# Designing a nanobody against a DUF1934 domain-containing protein

The target is a DUF1934 domain-containing protein from Eubacteriales: MKHLSFKGKISEGSSKTNISHKFTVCDNAKRLVIGFSYYPKEVEAAHSLELIENGLEKYNIESDNPSQFLPINNLLTLSFDENGKYRGACHRHPNEQTIIISDEKSTPGIINKQMEAGEWDAVLNVHFAGCEVEYSIEIEEETL

The starting nanobody, numbered sequentially along its chain, is: EVQLVESGGGLVQAGGSLRLSCVASGIPLVLFILAWYRQPPGNERDWVATIEDDDTEYADSVKGRFTVSRDNAKNTLYLQMNSLEPEDTATYYCWDEIAEIWGQGTLVTVSS

The two are predicted to dock like this:
């Protein structure tokens, strides 16, 4: 059983970016078990309000109560490539997830097919980062 | 005061089309990232499509068949569903991904 760990930080304003984390999967792998987390989930209230008010000004929208949209949340997800070919994506809101990749019983959003040895990529999709975000990707390769 | 209300669901035969609408009140859609999710009977909610500004993203199972769009003047999000299959049967939800606000859902049933 092989274990890999990736950790990093995302700057505010890194929205709409993707970050590559390449790793090797062995010939006898049966499935991957991925632990994915990031913090914070919620953007701090005063900064959230600042971001909302800036957006309202940008679009010339008046609001009597911009605090009604609080809290706003960071959103990071994972997608995967297997030997340069798309293997699926886990577009979900929880900032702590377990993702399973296998031939038959993968987490929804992942393509079920026989595991191929080679170079894989765990791609961090930064949909929105309203503050600095720390993330962790823990990959366990299971064999029979 | 803040509401997302889905409509346009119904019964359709396989190969058919439907257009879903999500009307927002109290929330200007242009400020947020908007998505469609679906919950098949007896299963968890699955992501379908996301739109931010003019950028769209789709779950692999719906690419080429579904199109997400919005009308900022009407504060309305749309999902055009073509070439429907029985596995598309689900309750469809409109969702604001950043504020985490969602609607009550609209049921789509695709018969074979």

Nothing here was measured, and every structure and effect on binding comes from a prediction model.

## The CDR3 and CDR2 contacts

The first design makes the swap A99I in the binder's CDR3, where the alanine only grazes target F69, P71 and N73. The variant's predicted hold on the target is firmer than that of the starting nanobody, so it becomes the current lead. I99 now packs against F69, a helix residue that the binder's CDR1 also leans on. The larger hydrophobic side chain probably fills space that alanine leaves empty.

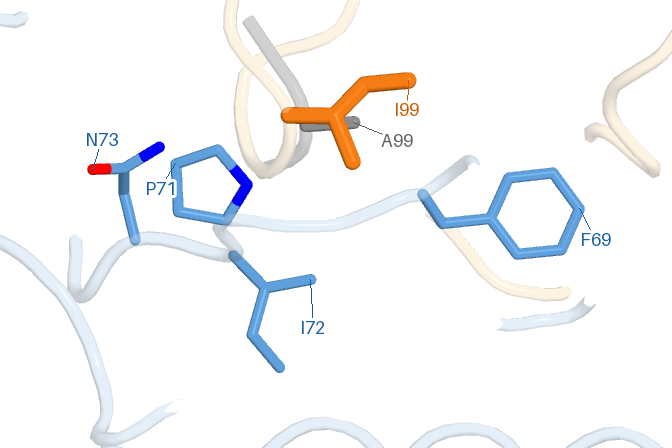
A99I beside target F69, P71, I72 and N73, with the old side chain in gray, the new one in orange and target residues in blue. In every panel, a dashed line is a polar contact in that particular model; some don't hold up in repeat predictions, and the text doesn't count them.

Next door, I98Y replaces a binder isoleucine that rests against target I72 and F128 while its backbone hydrogen-bonds to target N73. The computed binding call is a large loss against the current lead. The model cannot place this variant with confidence. A tyrosine may simply be too long for the site, and pushing the loop outward would also strain those backbone bonds.

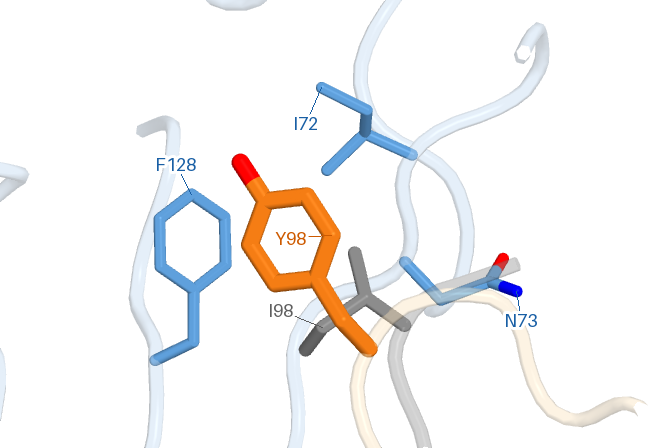
I98Y with target I72, N73 and F128.

In CDR2, E52D shortens a binder glutamate that lies against target K16. Adding this swap should make binding tighter, according to the model, and the current lead now carries both A99I and E52D. The aspartate only brushes target K16 and H127, so its contacts do not explain the gain. Perhaps it leaves more room for binder D53 and D55, which form the salt bridges to K16.

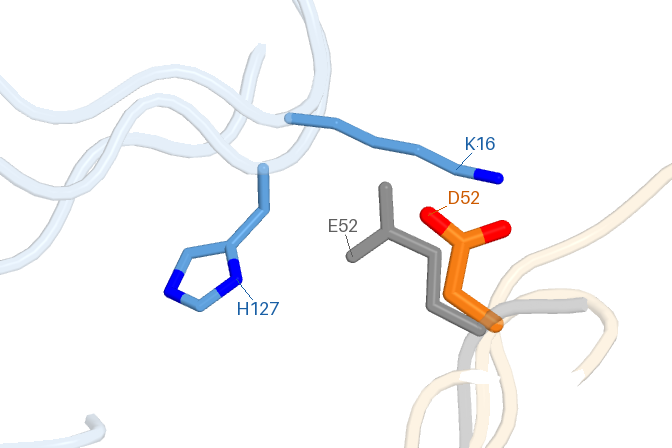
E52D with target K16 and H127.

## The target's helix and its histidine loop

L31F puts an aromatic ring in CDR1, where the binder's leucine sits against G55, L56 and Y59 of a target helix. When binding is modelled, the result is a large loss relative to the current lead. The phenylalanine reaches target L51 and keeps G55, but gives up L56 and Y59. It seems to fit the helix surface less well than leucine, even though both are hydrophobic.

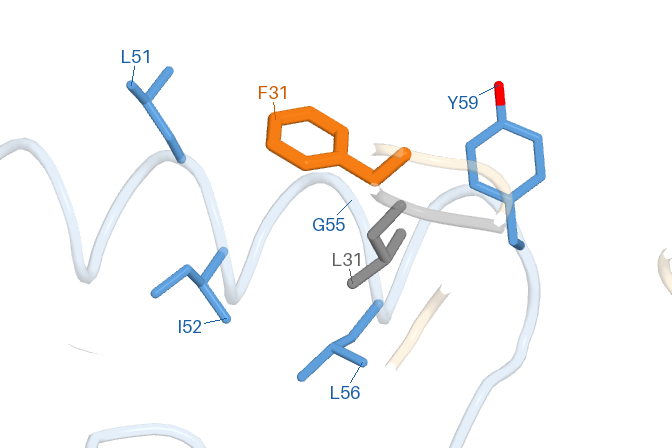
L31F with target L51, G55, L56 and Y59.

Back in CDR3, E97D shortens a binder glutamate that packs against target L75 and H91 and hydrogen-bonds to H91. The model returns severely impaired binding. Aspartate still touches L75, but it loses H91 and hydrogen-bonds to target H93 instead. The charge is the same, so the likely issue is reach: the extra methylene of glutamate brings the carboxylate to H91.

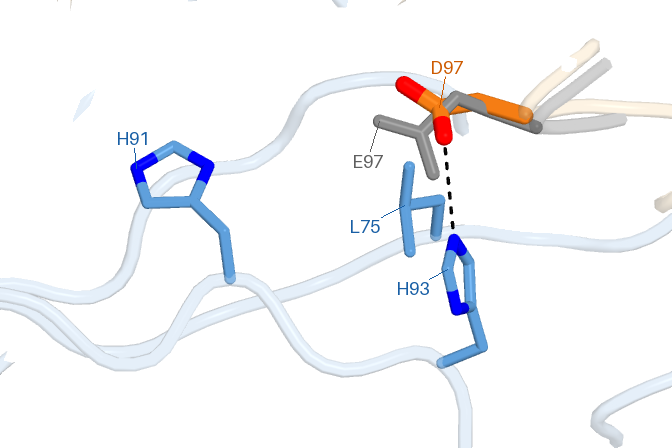
E97D with target L75, H91 and H93.

L31Q offers a polar amide in place of the binder leucine that contacts target G55, L56 and Y59. Judged against the current lead, its predicted grip is far looser. No reliable bound arrangement emerges. Glutamine is close to leucine in size, but its amide would shed water to enter a largely hydrophobic site, probably without finding partners to make up for it.

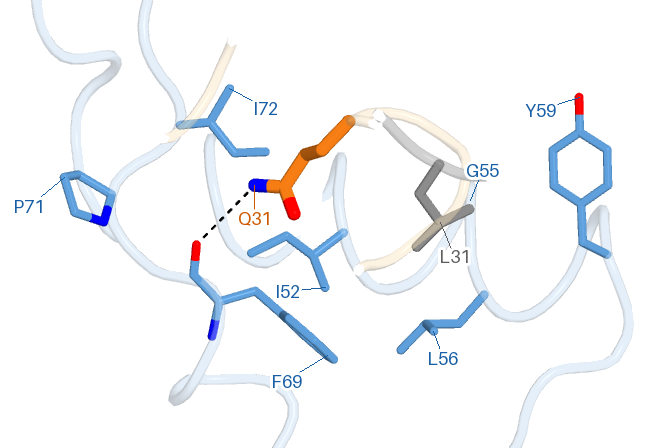
L31Q with target G55, L56, Y59 and F69 among the surrounding residues.

E97L makes the opposite kind of swap, putting a hydrocarbon where the binder's glutamate meets target L75 and hydrogen-bonds to H91. The predicted effect on binding is a heavy loss. Leucine packs against target L75 and H93 but leaves H91, and elsewhere binder V2 comes away from target F69. Aspartate and leucine both forfeit the H91 contact, which suggests that this position needs glutamate's length and its polar tip together.

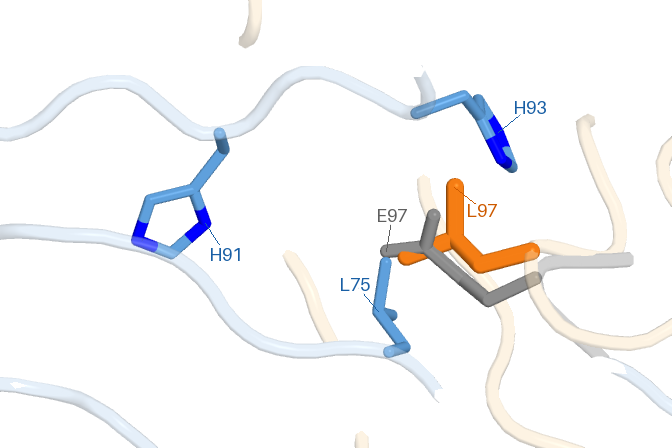
E97L with target L75, H91 and H93.

T50Y enlarges a CDR2 threonine of the binder that also rests against target H91. Adding it is expected to leave binding about the same, and the current lead keeps its threonine. The tyrosine retains H91 and extends to target H127. There appears to be room for a ring here, although touching more of the target brings no clear benefit.

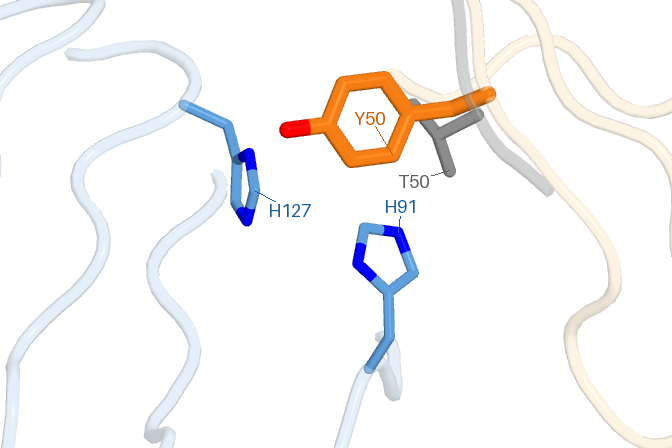
T50Y with target H91 and H127.

## Around target F69 and K41

P28M replaces the binder's CDR1 proline, which nestles against target I61 and F69. Modelled binding falls far below that of the current lead. The prediction no longer settles on a convincing complex. Proline supplies a compact hydrophobic surface and also restrains the backbone, and a long, flexible methionine could upset either role.

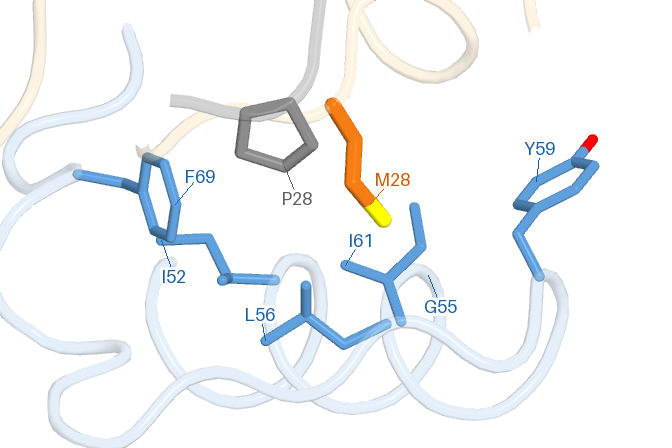
P28M with target Y59, I61 and F69 among the surrounding residues.

E100R reverses the charge of a binder CDR3 residue that forms a salt bridge with target K41 and lies against N73. The model's verdict is greatly impaired binding. The variant has no dependable docked position, so its contacts cannot be read. The simplest explanation is that arginine removes the attraction to K41 and sets a bulky positive group beside the lysine.

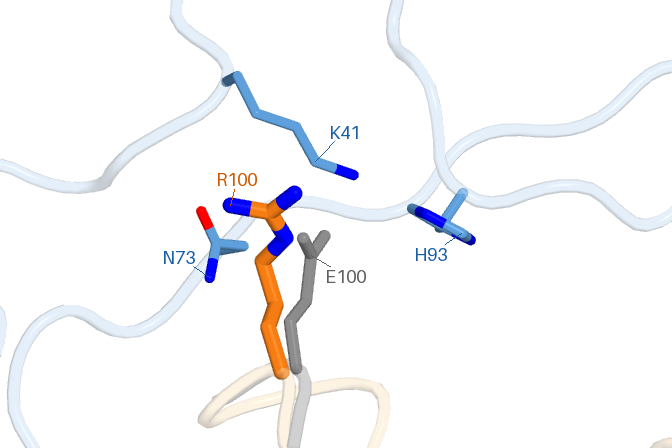
E100R, overlaid on the earlier design's pose, with target K41, N73 and H93.

I99F puts a ring at the binder position where isoleucine now packs against target F69. The computed hold on the target is much looser than the current lead's. Again the model is unsure where the nanobody sits. Taken with A99I, this suggests a space of limited size, which alanine underfills, isoleucine suits and phenylalanine overcrowds.

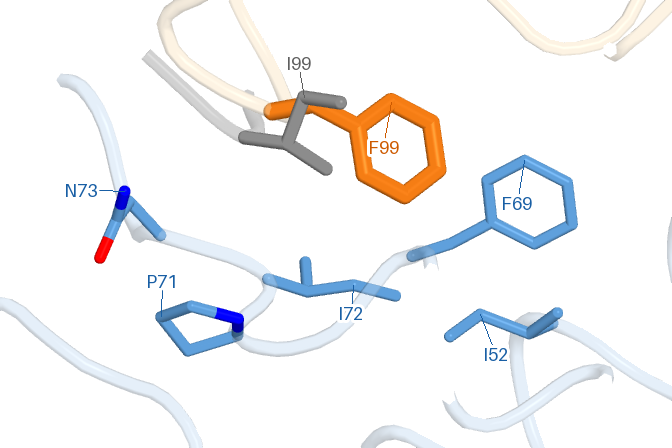
I99F with target F69, P71, I72 and N73 among the surrounding residues.

F32V trims a binder CDR1 phenylalanine that also leans on target F69. The predicted binding call is a large loss. Valine makes no lasting contact with the target, and neighbouring binder L31 loses its contact with target Y59. The ring therefore seems to do two jobs, covering F69 and helping to hold CDR1 against the helix.

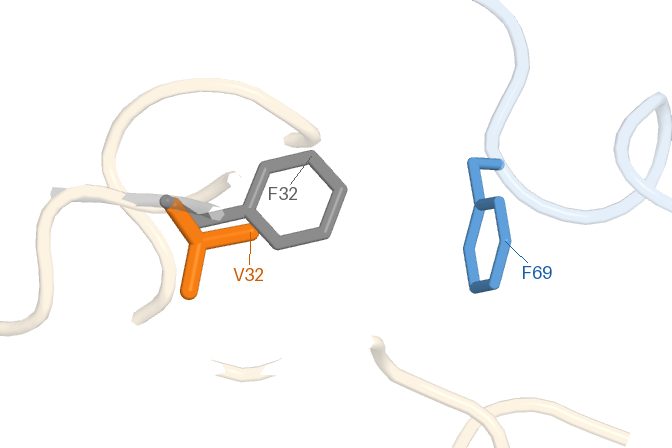
F32V with target F69.

L31H tries an imidazole in place of the binder leucine lying on target G55, L56 and Y59. With this swap, predicted binding is far weaker. The model finds no trustworthy placement. Histidine combines a flat ring, like phenylalanine, with polarity, like glutamine. All three fare badly, so the helix probably selects for both the shape and the hydrophobicity of leucine.

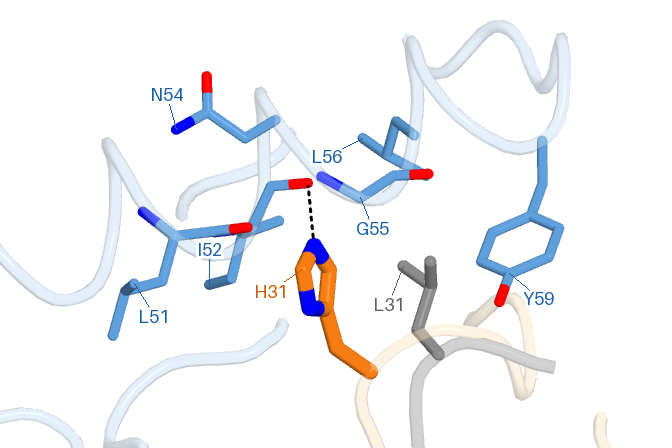
L31H with target L51, G55, L56 and Y59 among the surrounding residues.

E100S puts a small, neutral side chain where the binder's glutamate pairs with target K41 and touches N73. Computed binding shows a loss relative to the current lead, though a milder one than with arginine. Serine hydrogen-bonds to N73, but the salt bridge is gone. The order of glutamate, then serine, then arginine is what we would expect if the charge facing K41 matters.

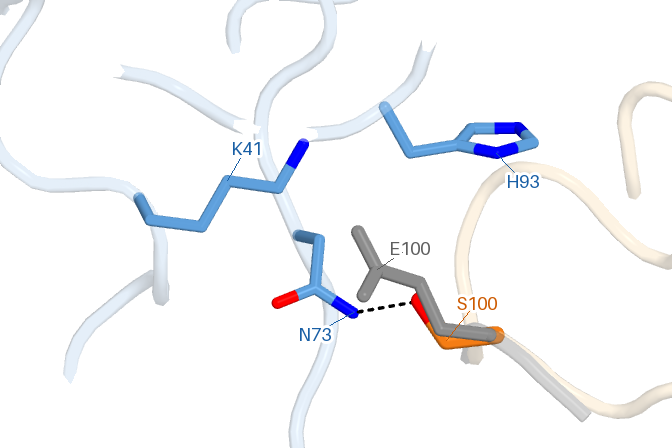
E100S with target K41, N73 and H93.

## Along the binder's CDR1

I27R introduces a charge where the binder's isoleucine packs against target F69. The model reports sharply impaired binding. It gives no confident picture of the complex. Arginine can stack on aromatic rings, but here its long, charged side chain probably disrupts the hydrophobic cluster that the binder builds around F69.

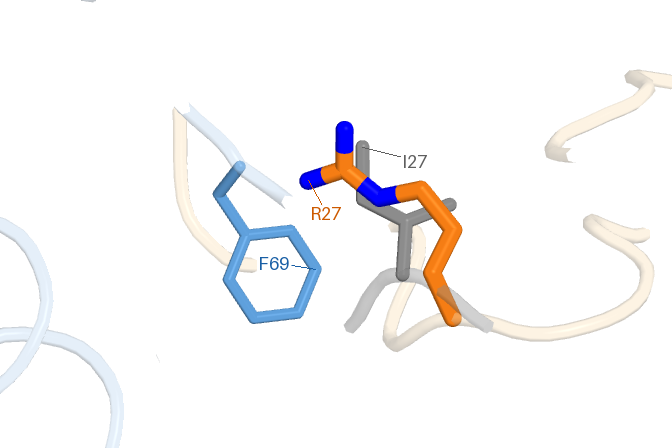
I27R with target F69.

L34M changes a binder CDR1 leucine that has no consistent contact with the target. The predicted hold is firmer than the current lead's, and the swap is carried forward alongside A99I and E52D. Methionine makes no steady target contact either, but a salt bridge appears elsewhere, between binder framework residue E44 and target R92. Any effect is presumably indirect, perhaps through a shift in the nanobody's internal packing.

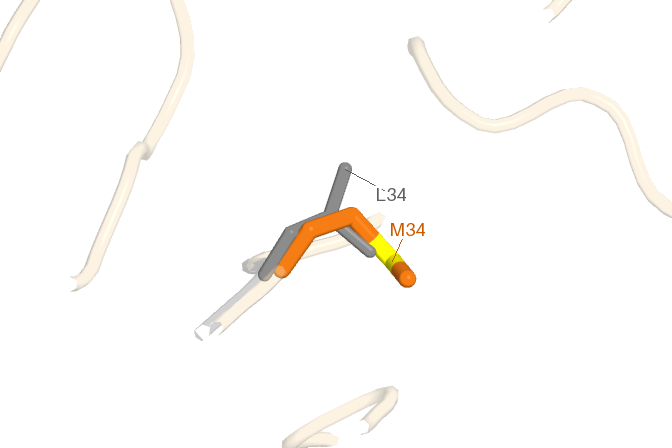
L34M in the binder, with no target residue near enough to be drawn.

V30F enlarges the binder valine that sits against target Y59. The computed call on binding is a large loss against the current lead. Phenylalanine keeps Y59 and adds target I61, so the contacts alone do not account for the drop. One possibility is that the ring crowds this part of CDR1, since binder P28 already uses I61.

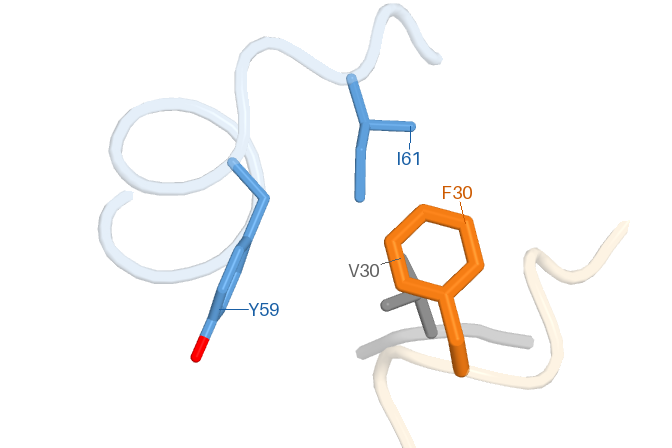
V30F with target Y59 and I61.

I27L moves the branch point of the binder isoleucine that contacts target F69. Predicted binding should be little different, and the current lead keeps isoleucine. Leucine still packs on F69, which, set beside I27R, suggests that this position needs a medium hydrophobic residue more than an exact shape. The salt bridge from binder E44 to target R92 disappears at no clear cost, so it is a doubtful explanation for the L34M gain.

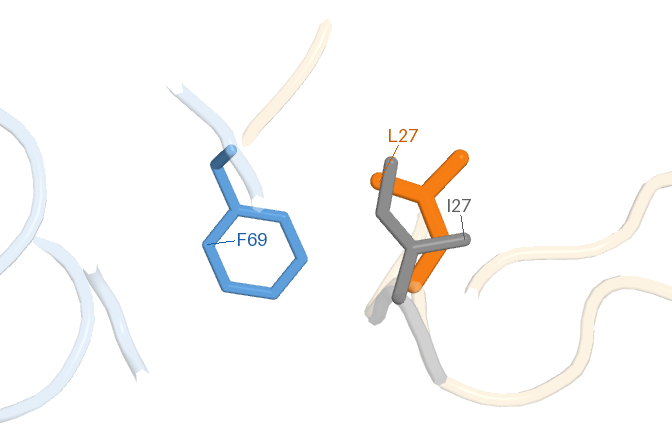
I27L with target F69.

## The complete interface

The best design overall carries L34M, E52D and A99I. It is predicted to bind far better than the starting nanobody, and the model is confident of its interface.

Its sequence is: EVQLVESGGGLVQAGGSLRLSCVASGIPLVLFIMAWYRQPPGNERDWVATIDDDDTEYADSVKGRFTVSRDNAKNTLYLQMNSLEPEDTATYYCWDEIIEIWGQGTLVTVSS

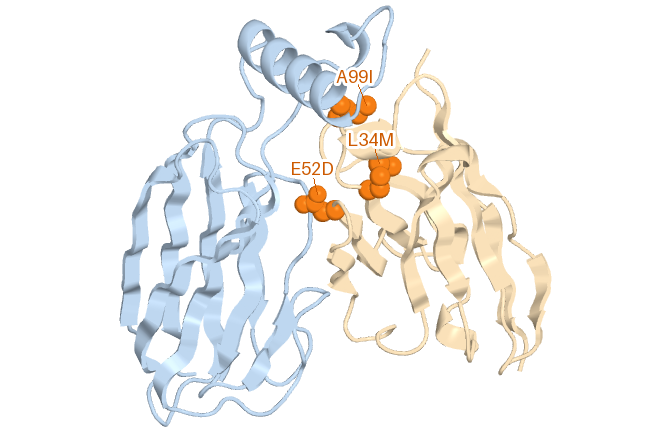
The whole final complex, with the target in pale blue, the binder in pale orange and the side chains that differ from the start as orange spheres.

The predictions favor a closely fitted hydrophobic surface over target F69 and the helix carrying G55, L56 and Y59. On the binder, that means isoleucine or leucine at 27, proline at 28, a small valine at 30, leucine at 31 and an aromatic ring at 32. In CDR3, isoleucine suits both 98, against target I72 and F128, and 99, against F69, while the backbone of 98 hydrogen-bonds to target N73.

The polar parts of the target call for acidic partners. The model prefers a full-length glutamate at binder 97 for target H91, and a negative charge at 100 for target K41. Binder D53 and D55 pair with target K16, and W47 and W95 rest on target H91 and H93 respectively, though none of these was varied. Aspartate at 52 and methionine at 34 are favored for reasons the contacts leave uncertain, and position 50 accepts threonine or tyrosine.

The swaps to avoid, on these predictions, are aromatic rings at binder 30, 31, 98 or 99, polar residues at 31, arginine at 27 or 100, and shrinking F32 or exchanging P28 for a flexible chain. Extra bulk is favored only where a gap seems to be waiting for it, as with alanine to isoleucine beside target F69.